Minibinder variants against ribosome assembly RNA-binding protein YhbY

The target was the ribosome assembly RNA-binding protein YhbY from Pseudomonadota.

Target sequence: MSTLLTSAQTRFLRGQAHDLKAMLQVGGKGVTDALVAEIDLALEHHELIKVKVAAEDREARDAMISDLADRTGAALVQRIGHTAVLYRQSKDKRQIVLPRN

Starting binder sequence: GDEDDADDASNRAAVRHFLAALRKYLPEQYAARRALKASGDTSREAFRAFLDRLKEEFGGSFRFFAPELVRRWRYAFQ

In silico complex, binder last:
């Protein structure tokens, strides 16, 4: 199941993410099952996170970011250089109130 | 009181999410936790050792789990 956002919701989340610091970093082993588990837990706890992604080139980086979002069911809110902003609504502890549009 | 109830619910949810993530993404490690429960080795120290093995095997990617979860060890064996 994946998170679907409207344009207004995406813009809102980009604003909310502006001052966030990268919480997690994709290491040299790439997108591992342990990393996905850790990102899944971070999303459940924070809902909106920044992840720094190091890769050989832009295409590899974009593929890793897409893989992370797909495997966690998160929306890719923004990509800034080597950083991806991911969002997923918490099942038990909703914190961010999205605009209706 | 109410503070204890709120902490209890939050603690149960945190462990539930941790175990769900293990079940989904790290099934061998999930099975290892189930083996501890089945064997009756369900102490705080047993759970800490389990988390230490995860940290050793997966390195820095598991650095956020161990401190918070050790305090909640009882819920990991419910």
């Amino acid at each position: 199941m994946s998170t679907l956002l409207t344009s207004a919701q995406t813009r809102f989340l980009r604003g909310q993410a502006h001052d966030l610091k990268a919480m997690l970093q994709v290491g040299g082993k790439g997108v591992t099952d342990a990393l996905v588990a850790e990102i899944d837990l971070a999303l459940e706890h924070h809902e909106l996170i920044k992840v720094k992604v190091a890769a050989e080139d832009r295409e590899a980086r974009d593929a890793m970011i897409s893989d992370l979002a797909d495997r966690t069911g998160a929306a890719l809110v923004q990509r800034i250089g080597h950083t991806a902003v991911l969002y997923r609504q918490s099942k038990d502890k909703r914190q961010i109130v999205l605009p209706r549009n | 009181g109410d503070e204890d109830d709120a902490d209890d619910a939050s603690n149960r949810a945190a462990v539930r999410h941790f175990l769900a993530a293990l079940r989904k993404y790290l099934p061998e490690q999930y099975a290892a936790r189930r083996a501890l429960k089945a064997s009756g080795d369900t102490s705080r120290e047993a759970f800490r050792a389990f988390l230490d093995r995860l940290k050793e095997e997966f390195g820095g990617s598991f650095r956020f789990f161990a401190p918070e979860l050790v305090r909640r060890w009882r819920y990991a064996f419910q």

All structures and binding effects described here were predicted by computation, and none was measured.

Mutant 1. The starting binder served as the first reference and received the replacement Y25N. In the binder's helix 1, Y25 had rested against target V36, A37 and D40 and formed a hydrogen bond to the backbone of target R71. The mutant was far inferior by the score and was set aside. It had no reliable predicted pose, so its contacts could not be read. Asparagine was probably too short to cover that helical surface and reach R71.

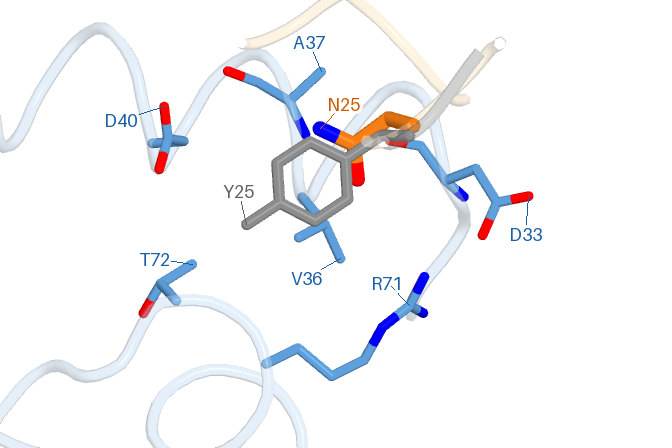
Y25N overlaid on the reference pose, with the old side chain in gray, the new one in orange and target residues, including V36, A37, D40 and R71, in blue. These views use one predicted model apiece and draw its polar contacts as dashes; only those that persist from model to model count as bonds in the text.

Mutant 2. Y25H put a smaller, more polar ring in place of the tyrosine that lay across target V36, A37 and D40. By the score this mutant was inferior, and the reference stayed. Its placement on the target was uncertain. The loss was milder than with asparagine, which suggested that an aromatic ring could supply some of tyrosine's packing even without its length or hydroxyl.

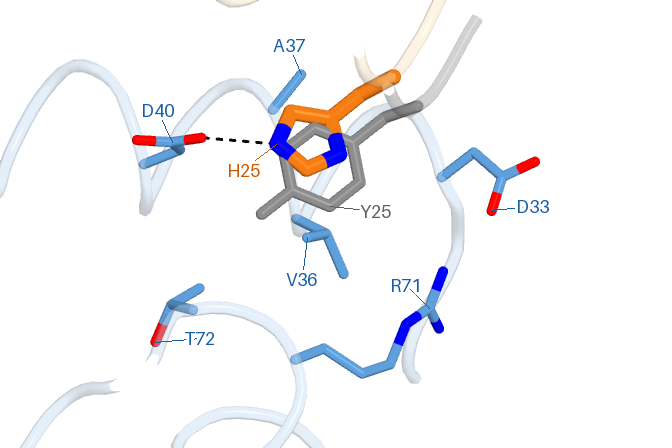
Y25H with target V36, A37, D40 and R71.

Mutant 3. The replacement F62H changed a binder loop residue that had only grazed target E38. The result was inferior by the score and was not kept. No dependable pose emerged, and the faint original contact did not explain the loss. The hydrophobic ring may have helped to shape the binder's own loop.

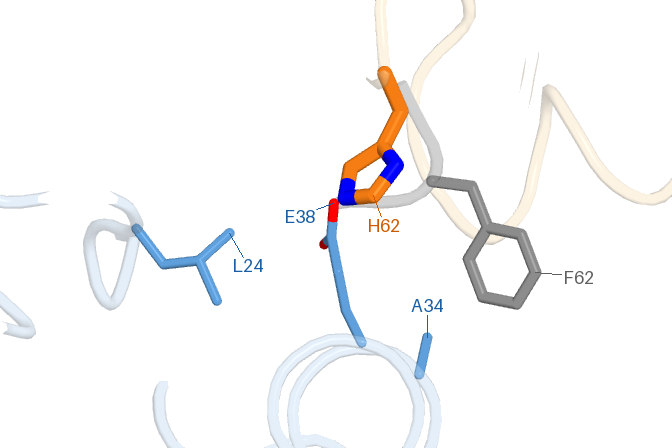
F62H on the reference pose, near target L24, A34 and E38.

Mutant 4. R16N, A21Y and G60E were made together. In binder helix 1, R16 had formed a salt bridge with target D92 and A21 had sat against target L41, while G60 in the loop had brushed target E38. This combination proved far inferior by the score and was dropped. The complex could not be modelled with confidence. A lost salt bridge, crowding by the tyrosine and repulsion from E38 were all plausible causes, but could not be separated.

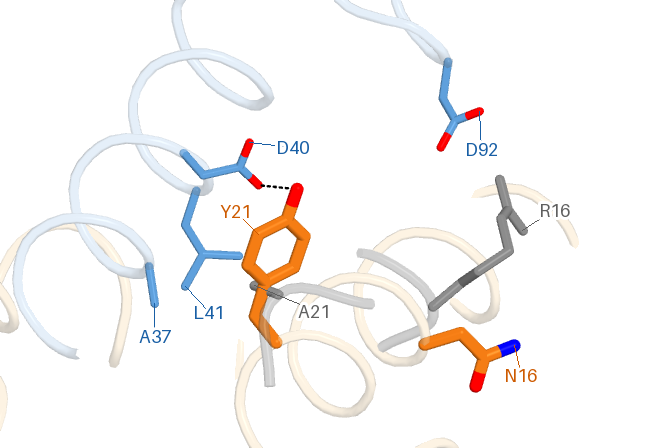
A21Y and R16N with target A37, D40, L41 and D92.

Mutant 5. This mutant combined A13N, L26W and R63W. Binder loop residue L26 had packed against target D33 and A34, whereas A13 in helix 1 and R63 in helix 4 had made only glancing contact with target D92 and E38, respectively. The score placed it as far inferior, leaving the reference unchanged. Its contacts were unresolved. Two bulky tryptophans may have been hard to accommodate along the target helix, although no single replacement could be blamed.

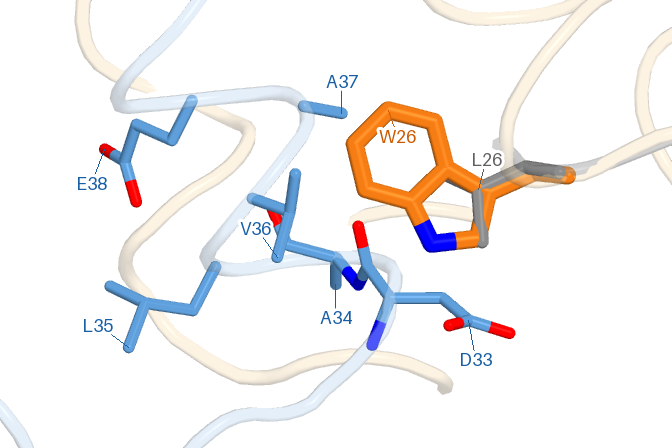
L26W superimposed on the reference pose, beside target residues D33 through E38.

Mutant 6. L26F and F62L altered binder loop residues that had met target D33 and A34 and, faintly, E38. They were joined by F65E in helix 4, where the phenylalanine had leaned on target E38 and L41. Far inferior by the score, the mutant was discarded. It gave no trustworthy pose. A carboxylate would be expected to suit neither the acidic E38 nor the hydrophobic L41, but the two loop replacements may also have contributed.

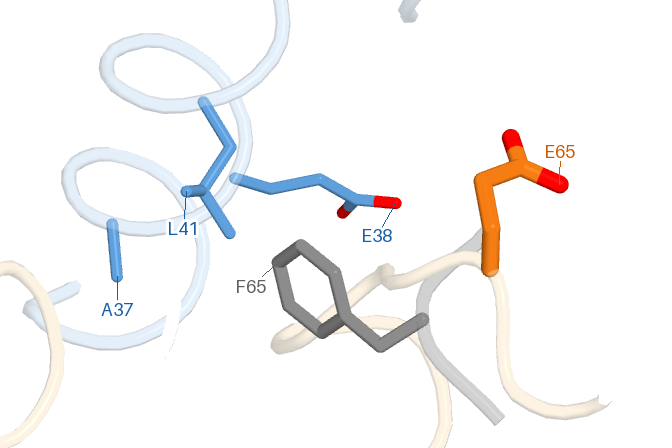
F65E on the reference pose, with target A37, E38 and L41.

Mutant 7. L26E alone replaced the binder loop leucine that had covered target D33 and A34. It was inferior to the reference by the score and was not retained. With the pose in doubt, the reason could only be inferred: glutamate probably gave up nonpolar contact with A34 while bringing a negative charge close to D33.

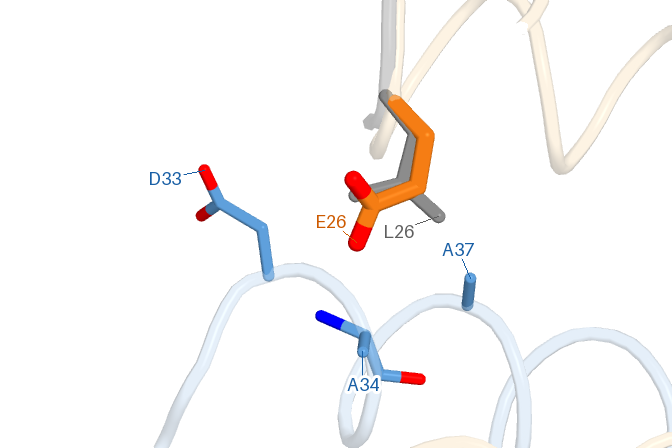
L26E overlaid on the reference pose, next to target D33, A34 and A37.

Mutant 8. The replacements were H17N, Y25R and S61Q. In binder helix 1, H17 had both packed against and hydrogen-bonded to target E44 and D92, and Y25 had spanned target V36, A37 and D40. Binder loop residue S61 had scarcely reached target A34 and E38. The mutant came out far inferior by the score, so the reference stood. No clear binding arrangement was predicted. The loss agreed with the earlier single replacements of Y25, though the shares of H17N and S61Q were unknown.

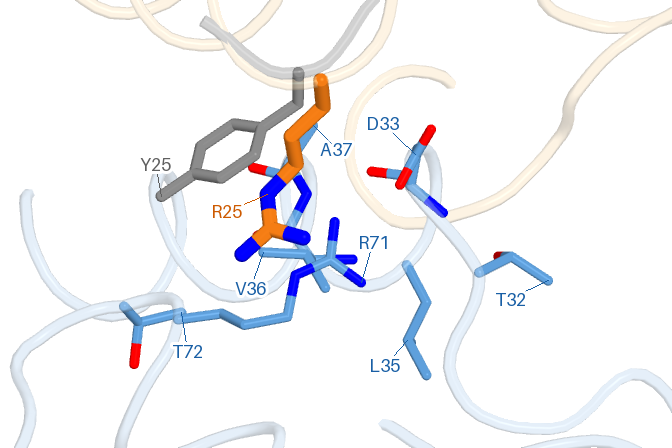
Y25R on the reference pose, among target D33, V36, A37, R71 and T72.

Mutant 9. F62V placed a small branched side chain in the binder loop, where phenylalanine had lightly touched target E38. By the score it was inferior, and it was not carried forward. Its position on the target remained unsettled. Since neither the hydrophobic valine nor the aromatic histidine matched phenylalanine, the site appeared to favor a side chain that was both large and nonpolar.

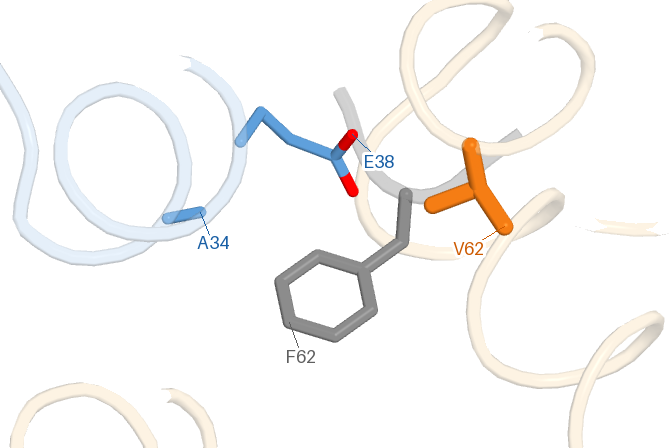
F62V with target A34 and E38.

Mutant 10. Y25I exchanged the binder tyrosine, with its ring on target V36, A37 and D40 and its hydrogen bond to the R71 backbone, for an aliphatic residue. The mutant was far inferior by the score, and the starting binder remained the reference. No reliable contacts could be assigned. Hydrophobicity alone seemed insufficient here. Taken with asparagine and histidine, isoleucine pointed to a need for a flat ring, ideally carrying a hydrogen-bonding group at its tip.

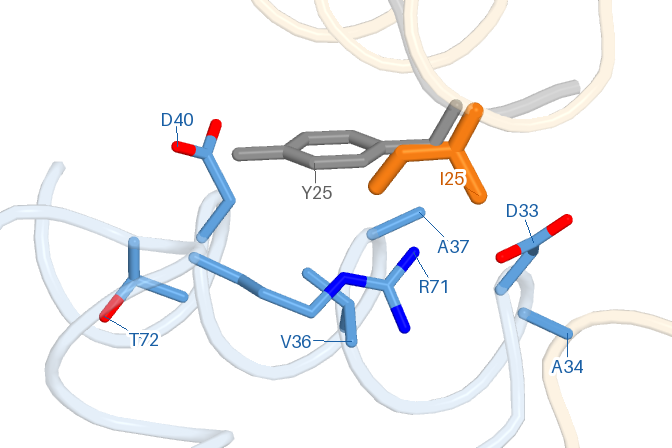
Y25I superimposed on the reference pose, with target V36, A37, D40 and R71.

Mutant 11. A14F, S61A and F64S were introduced together. A14 in binder helix 1 had made no consistent target contact, S61 in the loop had skimmed target A34 and E38, and F64 in helix 4 had lain against target L24 and E38. This mutant was far superior by the score and became the reference, carrying all three replacements forward. F14 packed against target L41 and H45, A61 kept the same faint contacts, and S64 only brushed target M23, L24 and E38. The unchanged binder residue F62 now packed against target A37, E38 and L41, with a hydrogen bond from its backbone to E38. The new ring probably extended the hydrophobic cover around L41, and a smaller residue at 64 may have let the loop settle closer, but no replacement was tested alone.

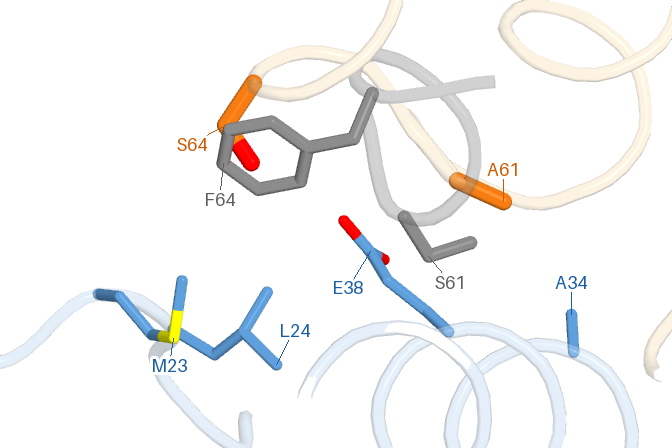
F64S and S61A with target M23, L24, A34 and E38.

Mutant 12. The new reference received H17Y, Y25V and F65V. Binder H17 had hydrogen-bonded to target E44 and D92, Y25 had held its place on target V36, A37 and D40, and F65 had contacted target M23, E38, L41 and A42. The score showed the set to be far inferior, and it was rejected. The predicted pose was too uncertain to interpret. Trading two aromatic rings for valines probably removed much of the packing, and tyrosine may not have reproduced histidine's hydrogen-bond geometry.

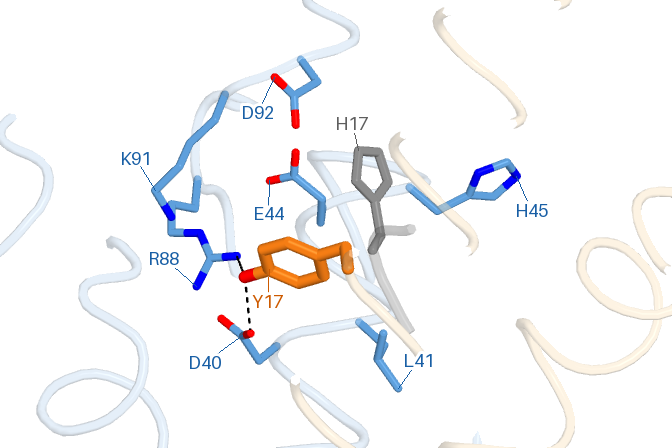
H17Y with target D40, L41, E44, H45 and D92.

Mutant 13. F18R and K24R in binder helix 1 were combined with A61S, which restored the loop serine. F18 had pressed against target L41, K24 had lacked a steady target partner, and A61 had grazed target A34 and E38. Relative to the reference, which was kept, the mutant was far inferior by the score. It could not be placed confidently on the target. Putting a charged arginine against L41 was a likely cost, although the effects of the three replacements were not isolated.

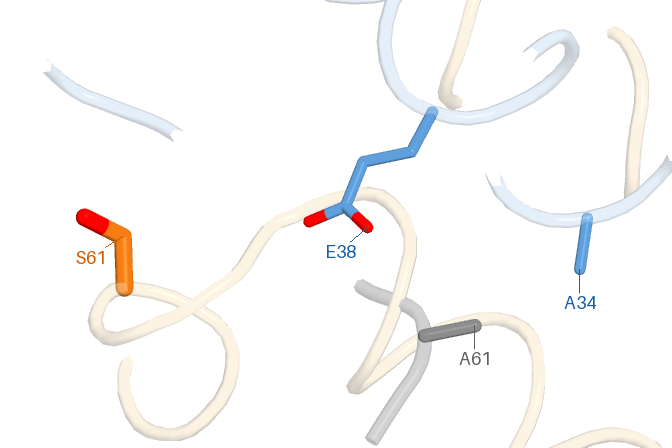
A61S on the reference pose, beside target A34 and E38.

Mutant 14. This mutant carried H17Q, F18M and F62N. Binder H17 had bonded to target E44 and D92, F18 had met target L41, and F62 had lain over target A37, E38 and L41. It was far inferior by the score and went no further. No convincing pose was obtained. Removing two of the rings around L41 may have undone the hydrophobic center of the interface, with an unknown contribution from the more flexible glutamine at 17.

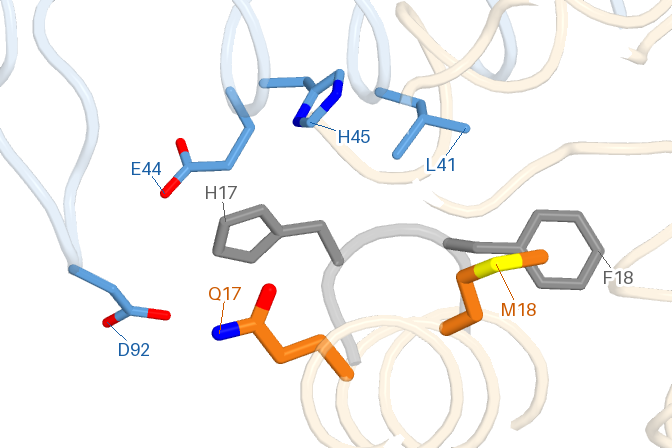
H17Q and F18M overlaid on the reference pose, with target L41, E44, H45 and D92.

Mutant 15. A61T enlarged the binder loop alanine that had been in marginal contact with target A34 and E38. The outcome was inferior by the score, so alanine stayed. T61 did pack against both A34 and E38, and the contacts alone therefore did not explain the loss. A branched side chain may have strained the loop or hindered the seating of its neighbor F62.

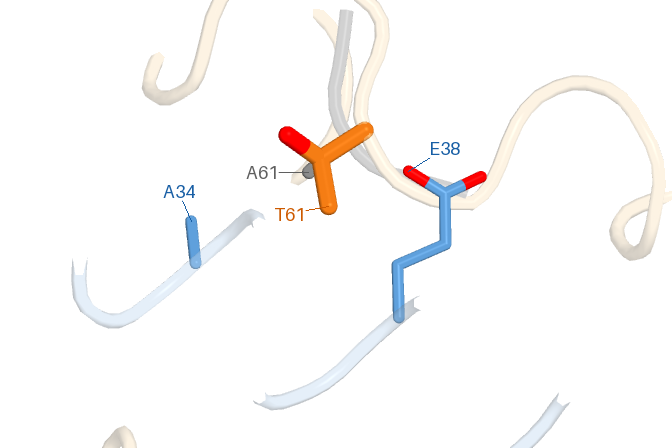
A61T with target A34 and E38.

Mutant 16. F18L swapped the ring in binder helix 1 that had rested on target L41 for a smaller hydrophobic side chain. By the score the mutant was far inferior, and phenylalanine was retained. L18 still packed against L41, so no lost partner accounted for so large a drop. The broader ring probably filled the space between the binder and the target helix more completely.

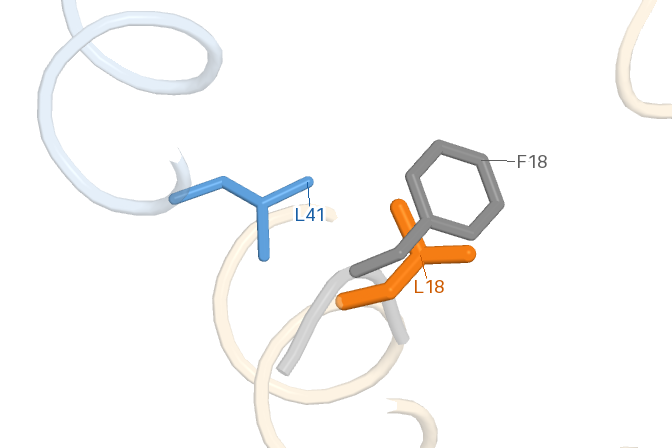
F18L with target L41.

Mutant 17. S64Q lengthened the residue in binder helix 4 that had only just reached target M23, L24 and E38. The mutant was superior by the score and became the reference. Q64 packed against M23 and L24 and formed hydrogen bonds to the M23 backbone and to E38. Elsewhere, binder E68 gained a hydrogen bond to target H45. Glutamine's length probably recovered packing of the kind the original phenylalanine had made, while its amide engaged polar groups that serine was too short to hold.

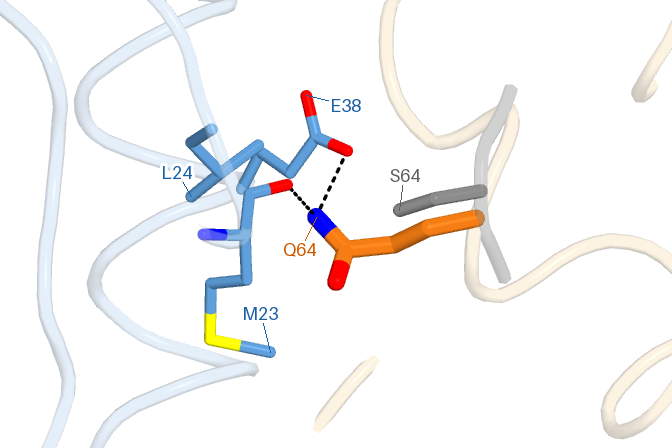
S64Q with target M23, L24 and E38.

The best design overall was mutant 17, which carried A14F, S61A and F64Q relative to the starting binder. It was far superior to the start by the score, and its interface was predicted with confidence.

Final binder sequence: GDEDDADDASNRAFVRHFLAALRKYLPEQYAARRALKASGDTSREAFRAFLDRLKEEFGGAFRQFAPELVRRWRYAFQ

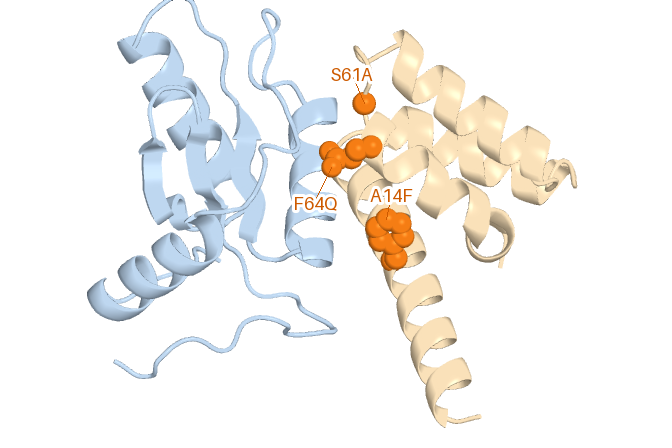
The whole final complex, with the target in pale blue, the binder in pale orange and the side chains that differ from the start as orange spheres.

Against this target, the predictions favored aromatic side chains along the helix bearing A37 and L41. Binder F14, F18, F62 and F65 all converged on target L41. Single replacements supported phenylalanine at 18 and 62, whereas the evidence at 14 and 65 came from combined mutants. Binder position 25 favored tyrosine, which covered target V36, A37 and D40 and reached the R71 backbone. Nearby, the binder's nonpolar L26 and F58 met target A34, and its small A21 sat against target A37.

Polar contacts surrounded this center in the modelled complex. Binder R16 paired with target D92, H17 with target E44 and D92, and E68 with target H45, though none was tested alone. At binder position 64, the predictions preferred glutamine, long enough to bond to both the target M23 backbone and E38, over serine. They argued against shrinking the rings at binder positions 18, 25 and 62, even to other hydrophobic residues, against an acidic residue at 26 beside target D33, and against enlarging the alanine at 61 to threonine.